Scientist: The target is the anaerobic ribonucleoside-triphosphate reductase-activating protein from Acaryochloris: MKTTQKIDPLLSLIAVPPGYLNVMGYWDASEENGPGCRAVVWLQGCHRHCSDCANPQSWSFELNELISIDRMFRTIVRNPKNEGVTFAGGEPFWQASALALLAKRLKAEGLNTMAYTGFTLERLLAPYAPAGSQALLDQLDLVVDASVCKTPVGCFL

The starting minibinder is: NWREKFEEQVEKWAERLVRRAKKKAKEAKKKGKKVAFYYKIYRKNKKGKFKLYFTIFVIYFYKF

A model of the two together, with the target as the first chain:
């Protein structure tokens, strides 16, 4: 689709089949992306384009790599060094329903779960949160909400 | 025990996150960019509710 880059983020998410994730990248056994040693799943697609973003290639909502929840689950649990999982990348909560299913399975295997998000926790708890947000929050042990470049704190000057 | 291990890991990681935020702020300052980093870390308690565990923010300003 030549015009998919201009499509509303929600329309881009419709292109991801049920049971799949649109993934920018995957890192195994990281000690740099949360507590302990963990898998990191970098989700593709972000509505925010912060100037100091570490992962600008994750901004596009175009399909990058579709990976089934089952395959992602097996990849993570296959490495016993992974004590948990971190959802990062673009904005994980745009794929919250699929991530909730993945996180539930991972927690059943004893892994802890966390996500970085550009949404505030208050916004994610509100009725207008992205679809599946409550389901994902139910499966997370930690949430880091990070407001970069657009916080109400007086550094915008 | 395993719960104490996780809590220790979270503390060590939170300290690393603070250091990274400060480093990014210094880099942004060198480039003349205005930035605030605002990290709120929430932990889920036994009742299933997220409670604020720690707030990290780095503020640069400002103007003149």
């Amino acid at each position: 689709m030549k015009t998919t880059q201009k499509i509303d983020p929600l329309l881009s998410l419709i292109a991801v089949p049920p049971g799949y994730l649109n993934v920018m990248g995957y890192w195994d056994a990281s000690e740099e992306n949360g507590p302990g040693c963990r898998a990191v799943v970098w989700l593709q697609g972000c509505h925010r384009h912060c100037s100091d973003c570490a992962n600008p290639q994750s901004w596009s909502f175009e399909l990058n790599e579709l990976i089934s929840i089952d395959r992602m689950f097996r990849t993570i649990v296959r490495n016993p060094k992974n004590e948990g999982v971190t959802f990062a990348g673009g904005e994980p909560f745009w794929q919250a329903s699929a991530l909730a299913l993945l996180a539930k399975r991972l927690k059943a295997e004893g892994l802890n779960t966390m996500a970085y998000t550009g949404f505030t926790l208050e916004r994610l708890l509100a009725p207008y949160a992205p679809a599946g947000s409550q389901a994902l929050l139910d499966q997370l042990d930690l949430v880091v909400d990070a407001s970069v470049c657009k916080t109400p704190v007086g550094c915008f000057l | 025990n395993w719960r104490e291990k996780f809590e220790e890991q979270v503390e060590k990681w939170a300290e690393r996150l603070v250091r990274r935020a400060k480093k990014k702020a210094k880099e942004a300052k060198k480039k003349g960019k205005k930035v605030a980093f605002y990290y709120k870390i929430y932990r889920k308690n036994k009742k299933g509710k997220f409670k604020l565990y720690f707030t990290i923010f780095v503020i640069y300003f400002y103007k003149f």

Colleague: All the structures and binding effects we discuss are computed predictions, not laboratory measurements.

Scientist: What comes of editing the binder from W to L at position 13 and F to R at position 50?

Colleague: W13, on the binder's helix, rests against target G34, P35, M114, Y116 and V144, while F50, on its second strand, meets target L121, L137, L140, L142 and V143. Predicted affinity falls sharply, so the start remains the running best. The variant has no reliable docked position. Shrinking one hydrophobic anchor and charging the other could each do harm.

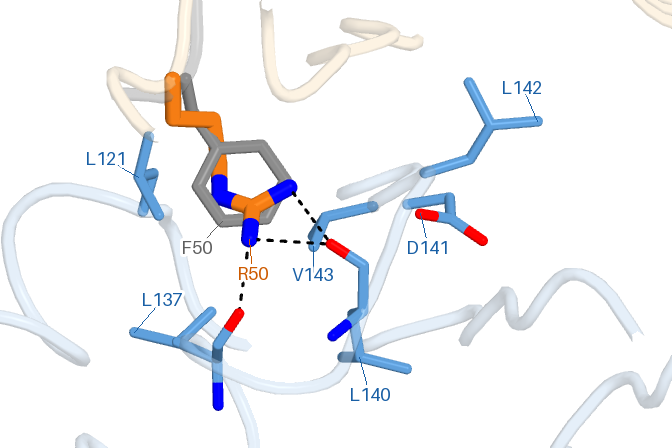
F to R at position 50 near target L121, L137 and V143, with the old side chain gray, the new one orange and target residues blue. In every panel, a dashed line is a polar contact in that particular model; the text follows the consensus of the predictions, so the two can differ.

Scientist: And K to G at position 34 with K to H at position 63?

Colleague: Both lysines sit in loops without lasting target contact. Predicted affinity is about the same, and neither edit is kept. The replacements also stay out of the interface, which probably explains it.

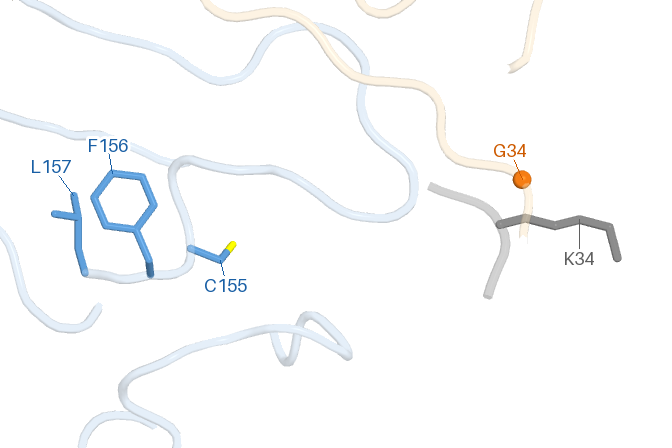
K to G at position 34, shown with target C155, F156 and L157.

Scientist: What about W to F at position 13 with K to G at position 34?

Colleague: W13 covers the patch around target P35 and M114, while K34 has no stable partner. The pair is computed to be favorable and becomes the running best. F13 keeps the tryptophan's contacts and adds target L142, and binder K5 gains a salt bridge to target E83. G34 stays unengaged and was part of a neutral pair before, so a better fit of the smaller ring is the likelier cause.

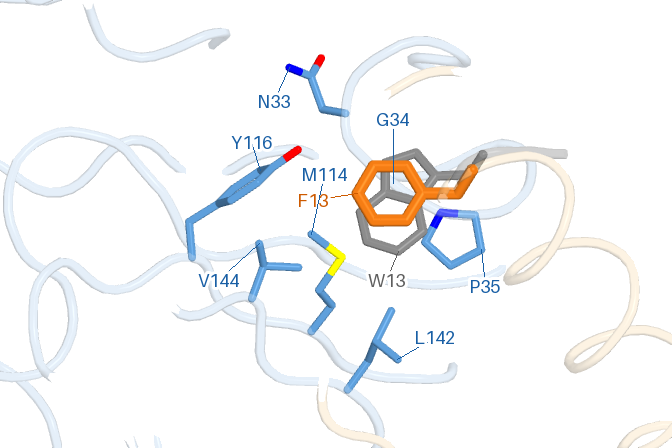
W to F at position 13 among target P35, M114, Y116, L142 and V144.

Scientist: How about K to R at position 5 and A to S at position 36?

Colleague: K5 pairs with target E83, and A36, on the first strand, grazes target V148 through T151. Predicted affinity holds level, so the running best stands. R5 preserves the salt bridge and S36 adds a backbone hydrogen bond to target T151, perhaps offset by binder K24 leaving target V153.

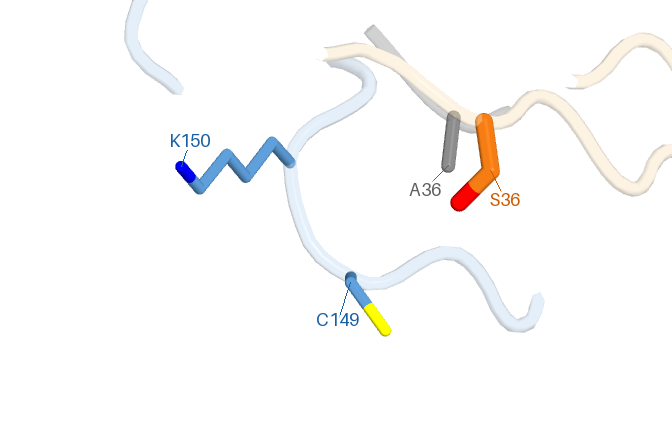
A to S at position 36 beside target C149 and K150.

Scientist: Suppose the edits are F to S at position 13 and R to Y at position 16?

Colleague: F13 occupies its hydrophobic patch, and R16, a helical turn away, hydrogen bonds to the backbone of target E31 and G34. This is computed to be strongly unfavorable and is dropped. No dependable binding arrangement emerges. Serine probably leaves the patch uncovered, and tyrosine is unlikely to reproduce arginine's hydrogen bonds, but their effects can't be separated.

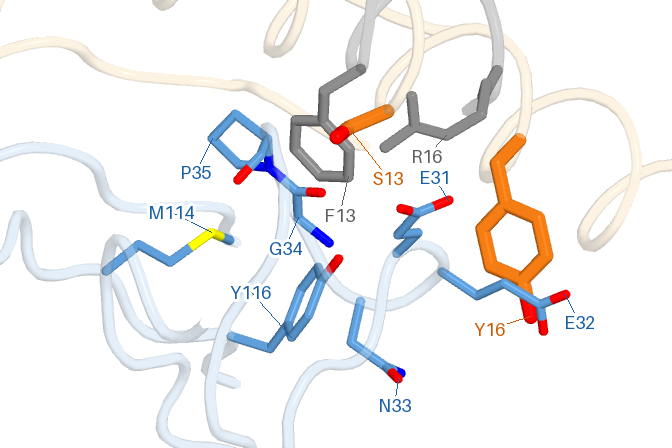
F to S at position 13 and R to Y at position 16 near target E31, G34, P35 and M114.

Scientist: What do K to E at position 24 and Y to H at position 38 do?

Colleague: K24, on the helix, touches target V153, and Y38, on the first strand, lies against target V148. Predicted affinity hardly moves, and neither is retained. E24 only skims target T151 and F156. H38 keeps the old contact and hydrogen bonds with target S147 and V148, largely through its backbone, so the side chain may matter little.

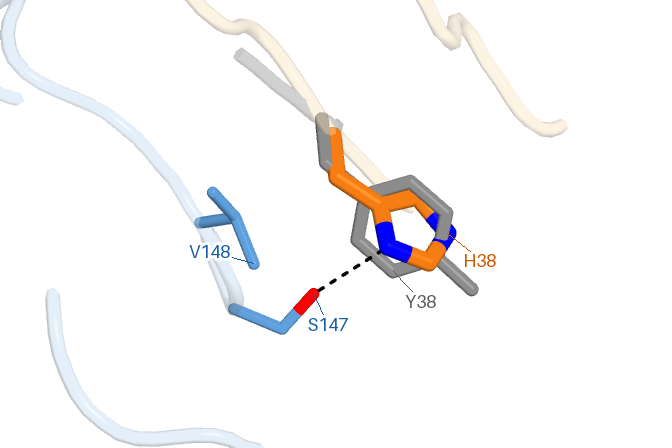
Y to H at position 38 beside target S147 and V148.

Scientist: And F to A at position 13 with A to P at position 21?

Colleague: F13 sits against target P35, M114 and their neighbors, while A21 makes no regular target contact. Predicted affinity falls steeply, and the variant is discarded. The binder can't be placed with confidence. Alanine removes the ring and proline tends to break helices, so either could be responsible.

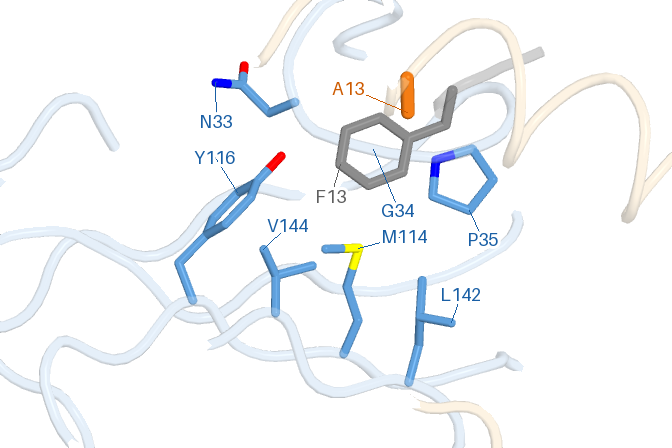
F to A at position 13 among target P35, M114, Y116 and V144.

Scientist: What follows from A to V at position 36 and F to M at position 37?

Colleague: A36 brushes target V148 through T151, and F37 lightly meets target V148 and V153. The pair is computed to be neutral, leaving the running best in place. V36 reaches target P152 and F156, while M37 has no lasting contact. Small gains and losses may cancel at this end of the strand.

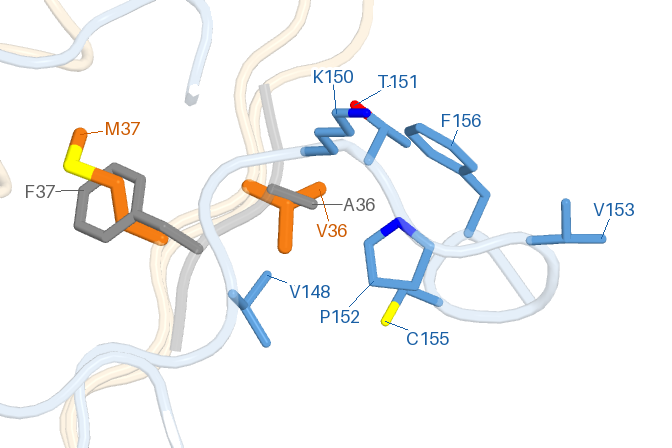
A to V at position 36 and F to M at position 37 near target V148, P152, V153 and F156.

Scientist: How does G to K at position 34 fare with K to R at position 40?

Colleague: G34 has no settled contact, and K40, on the first strand, pairs backbone to backbone with target D145. Predicted affinity is essentially unchanged, so both edits are left behind. R40 keeps that bond and adds salt bridges to target E122 and D145, while K34 stays free. The cost of pulling charges out of water may offset their attraction.

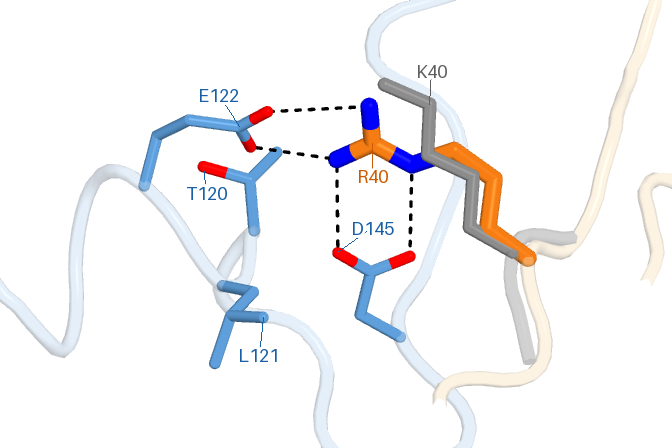
K to R at position 40 near target E122 and D145.

Scientist: What about K to N at position 5 and V to L at position 10?

Colleague: K5 forms the salt bridge to target E83, and V10, on the helix, touches target P35 and L142. Predicted affinity rises, making this the running best. Yet N5 has no stable partner, L10 retains only target L142, and binder Q9 loses its hydrogen bond to target E83. The contacts don't explain the gain, though leucine's greater preference for helices might contribute.

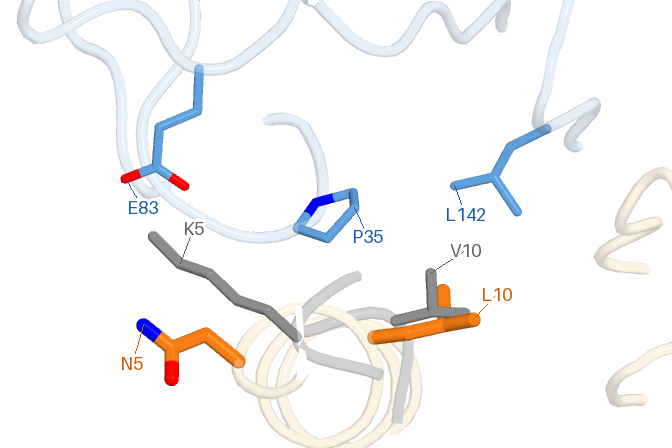
V to L at position 10 and K to N at position 5 with target P35, E83 and L142.

Scientist: Then R to N at position 3 with K to R at position 40?

Colleague: R3 now makes a salt bridge with target E83, and K40 has its backbone bond to target D145. There is no appreciable change in predicted affinity, and neither edit stays. R40 again bridges to target E122 and D145, but N3 lets go of target E83, possibly an even trade.

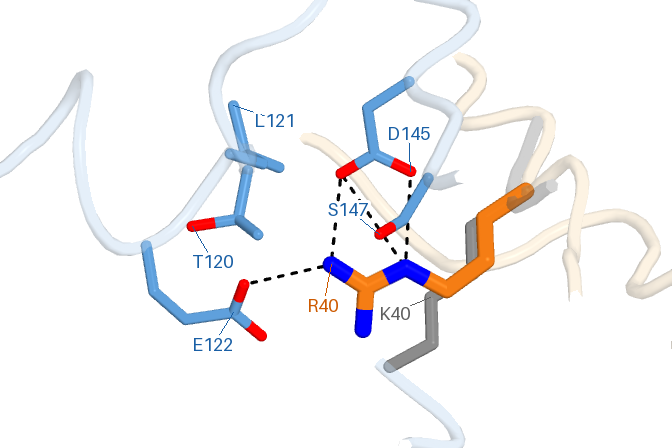
K to R at position 40 beside target E122, D145 and S147.

Scientist: And L to D at position 10 with K to I at position 44?

Colleague: L10 leans on target L142. K44, on the first strand, pairs with target D141 and hydrogen bonds to the backbone of target L137, D138 and L140. The variant is computed to be highly unfavorable and is set aside. D10 merely grazes target P35, and I44 holds only target D141. A charge beside a hydrophobic surface and the loss of lysine's hydrogen-bonding tip are both plausible causes.

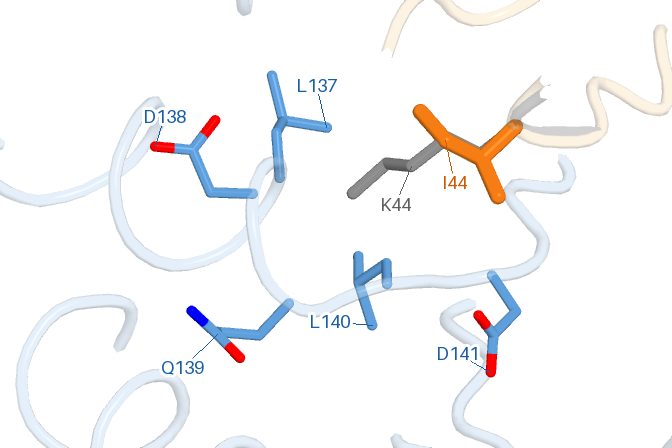
K to I at position 44 near target L137, D138, L140 and D141.

Scientist: What happens with R to E at position 20 and A to T at position 36?

Colleague: R20, on the helix, hydrogen bonds to the backbone of target E32, and A36 just reaches target C149. Predicted affinity stays about where it was, as does the running best. E20 loses the bond and T36 skims target V148, suggesting that this arginine is dispensable.

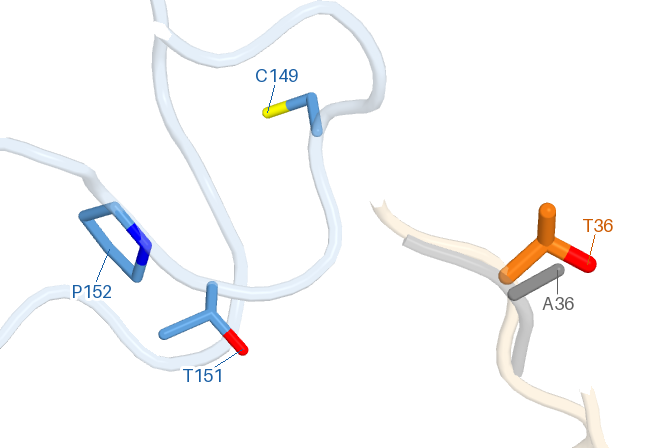
A to T at position 36 near target C149, T151 and P152.

Scientist: What of L to F at position 10 with F to L at position 13?

Colleague: L10 meets target L142, and F13 covers target G34, P35, M114, Y116 and V144. Predicted affinity falls a long way, so the swap is rejected. F10 finds no lasting contact, L13 keeps only target G34, and binder F6 leaves target P35. The overall composition is identical, so where the ring sits appears to matter.

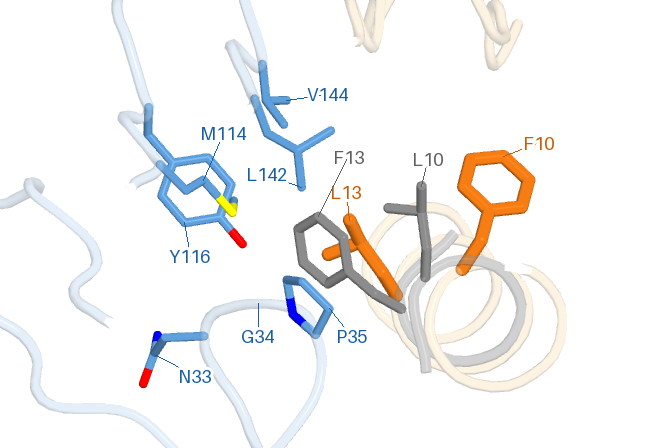
F to L at position 13 and L to F at position 10 near target G34, P35, M114 and L142.

Scientist: How about K to P at position 44 and F to T at position 50?

Colleague: K44 bonds to the target backbone around L137 to D141, and F50 nestles in the neighboring leucine-rich patch. This is computed to be unfavorable and isn't carried forward. T50 retains only target L121. P44 loses the hydrogen bonds but touches target L137, L140, L142 and V143, perhaps partly making up for the missing ring.

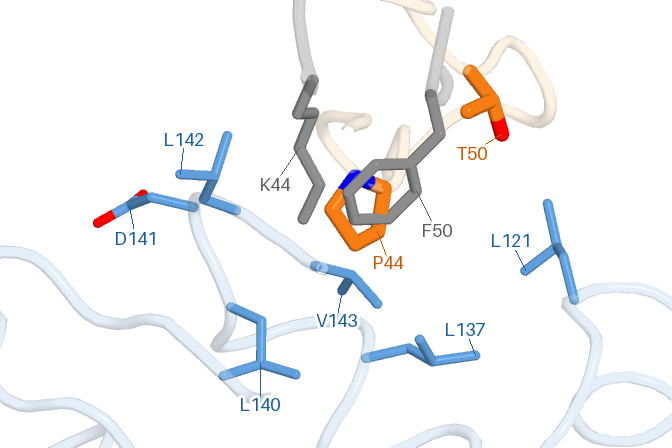
K to P at position 44 and F to T at position 50 near target L121, L137 and V143, with the old binder overlaid on the new pose.

Scientist: And K to R at position 40 with R to L at position 43?

Colleague: K40 pairs with the backbone of target D145, and R43, on the same strand, lies against target L142. Predicted affinity rises, and this becomes the running best. R40 adds its salt bridges to target E122 and D145, and L43 stays on target L142, which binder W2 joins and binder L10 leaves. Since R40 brought no gain with other partners, leucine suiting that hydrophobic spot is a reasonable inference, although neither edit is tested alone.

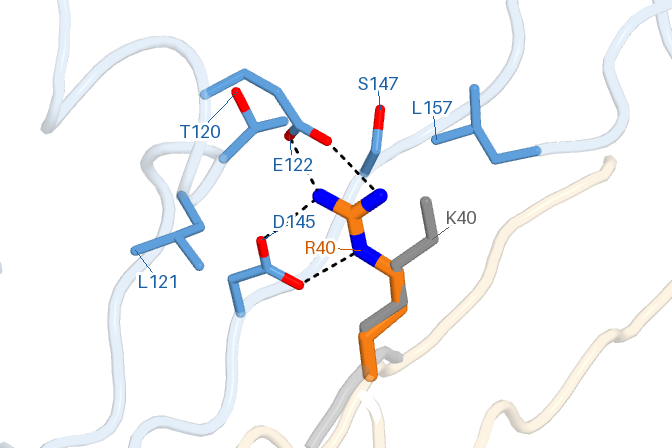
K to R at position 40 with target L121, E122 and D145.

Scientist: What do R to E at position 20 and Y to F at position 42 give?

Colleague: R20 now only brushes target E32, N33 and Y116. Y42 rests on target L121 and shares a backbone bond with target V143. The result is computed to be neutral, so the running best holds. E20 disengages and F42 keeps both interactions, implying that the tyrosine hydroxyl adds little.

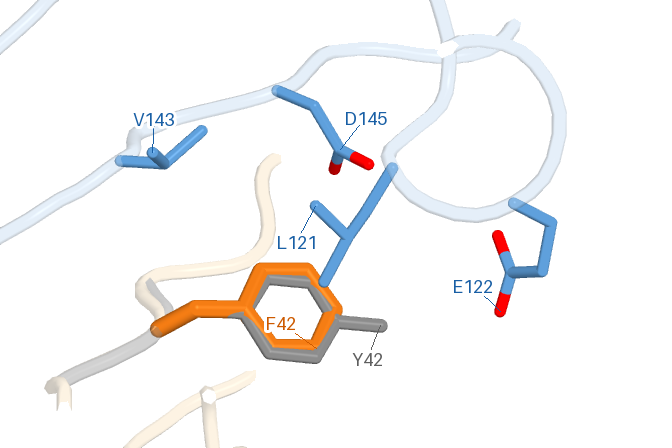
Y to F at position 42 beside target L121 and V143.

Scientist: And A to T at position 36 with Y to L at position 38?

Colleague: A36 and Y38 pair through their backbones with target C149 and S147, respectively. Predicted affinity remains similar, and the edits aren't adopted. T36 loses its bond, L38 pairs with both target S147 and V148, and binder R20 gains a salt bridge to target E32. These shifts may simply balance.

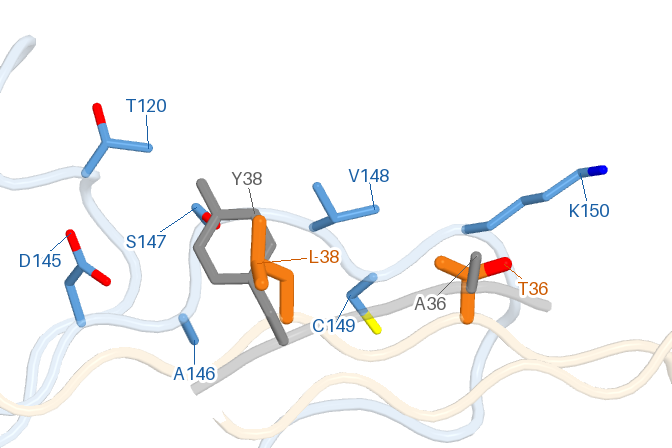
Y to L at position 38 and A to T at position 36 along target S147, V148 and C149.

Scientist: Which design is best overall?

Colleague: The one carrying N5, L10, F13, G34, R40 and L43, whose predicted affinity is far above the start's and whose interface is modelled with confidence: NWRENFEEQLEKFAERLVRRAKKKAKEAKKKGKGVAFYYRIYLKNKKGKFKLYFTIFVIYFYKF

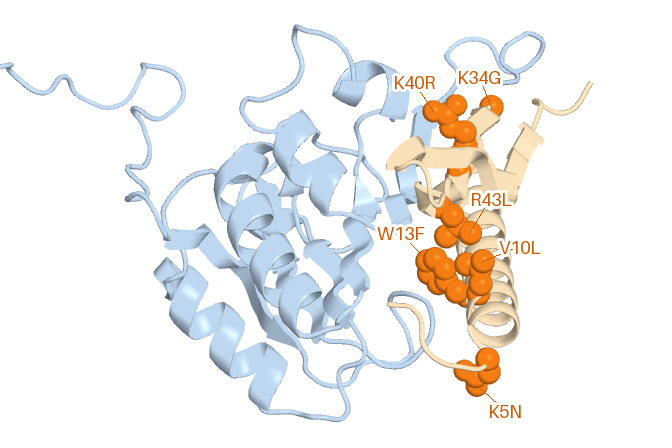
The final complex, with the target pale blue, the binder pale orange and side chains that differ from the start as orange spheres.

Scientist: So what does this target want from a binder?

Colleague: The predictions favor two aromatic anchors: binder position 13, preferably phenylalanine, against target P35, M114, Y116 and V144, and binder F50 in the patch around target L121 and L137. They also favor a binder strand from 36 to 44 that pairs with the target backbone from C149 to D141, with binder K44 donating hydrogen bonds to target L137, D138 and L140. Leucine is favored at binder positions 10 and 43, near target L142, and arginine at 40 complements target E122 and D145, though each of these gains comes with a second edit.

The variants to avoid, by these predictions, remove the ring at binder position 13 or 50, replace R16 or K44, or put aspartate or phenylalanine at 10 or proline in the helix, bearing in mind that paired edits share the blame. Binder positions 20, 24, 34 and 36 to 38 appear tolerant, and extra contacts there don't reliably raise predicted affinity.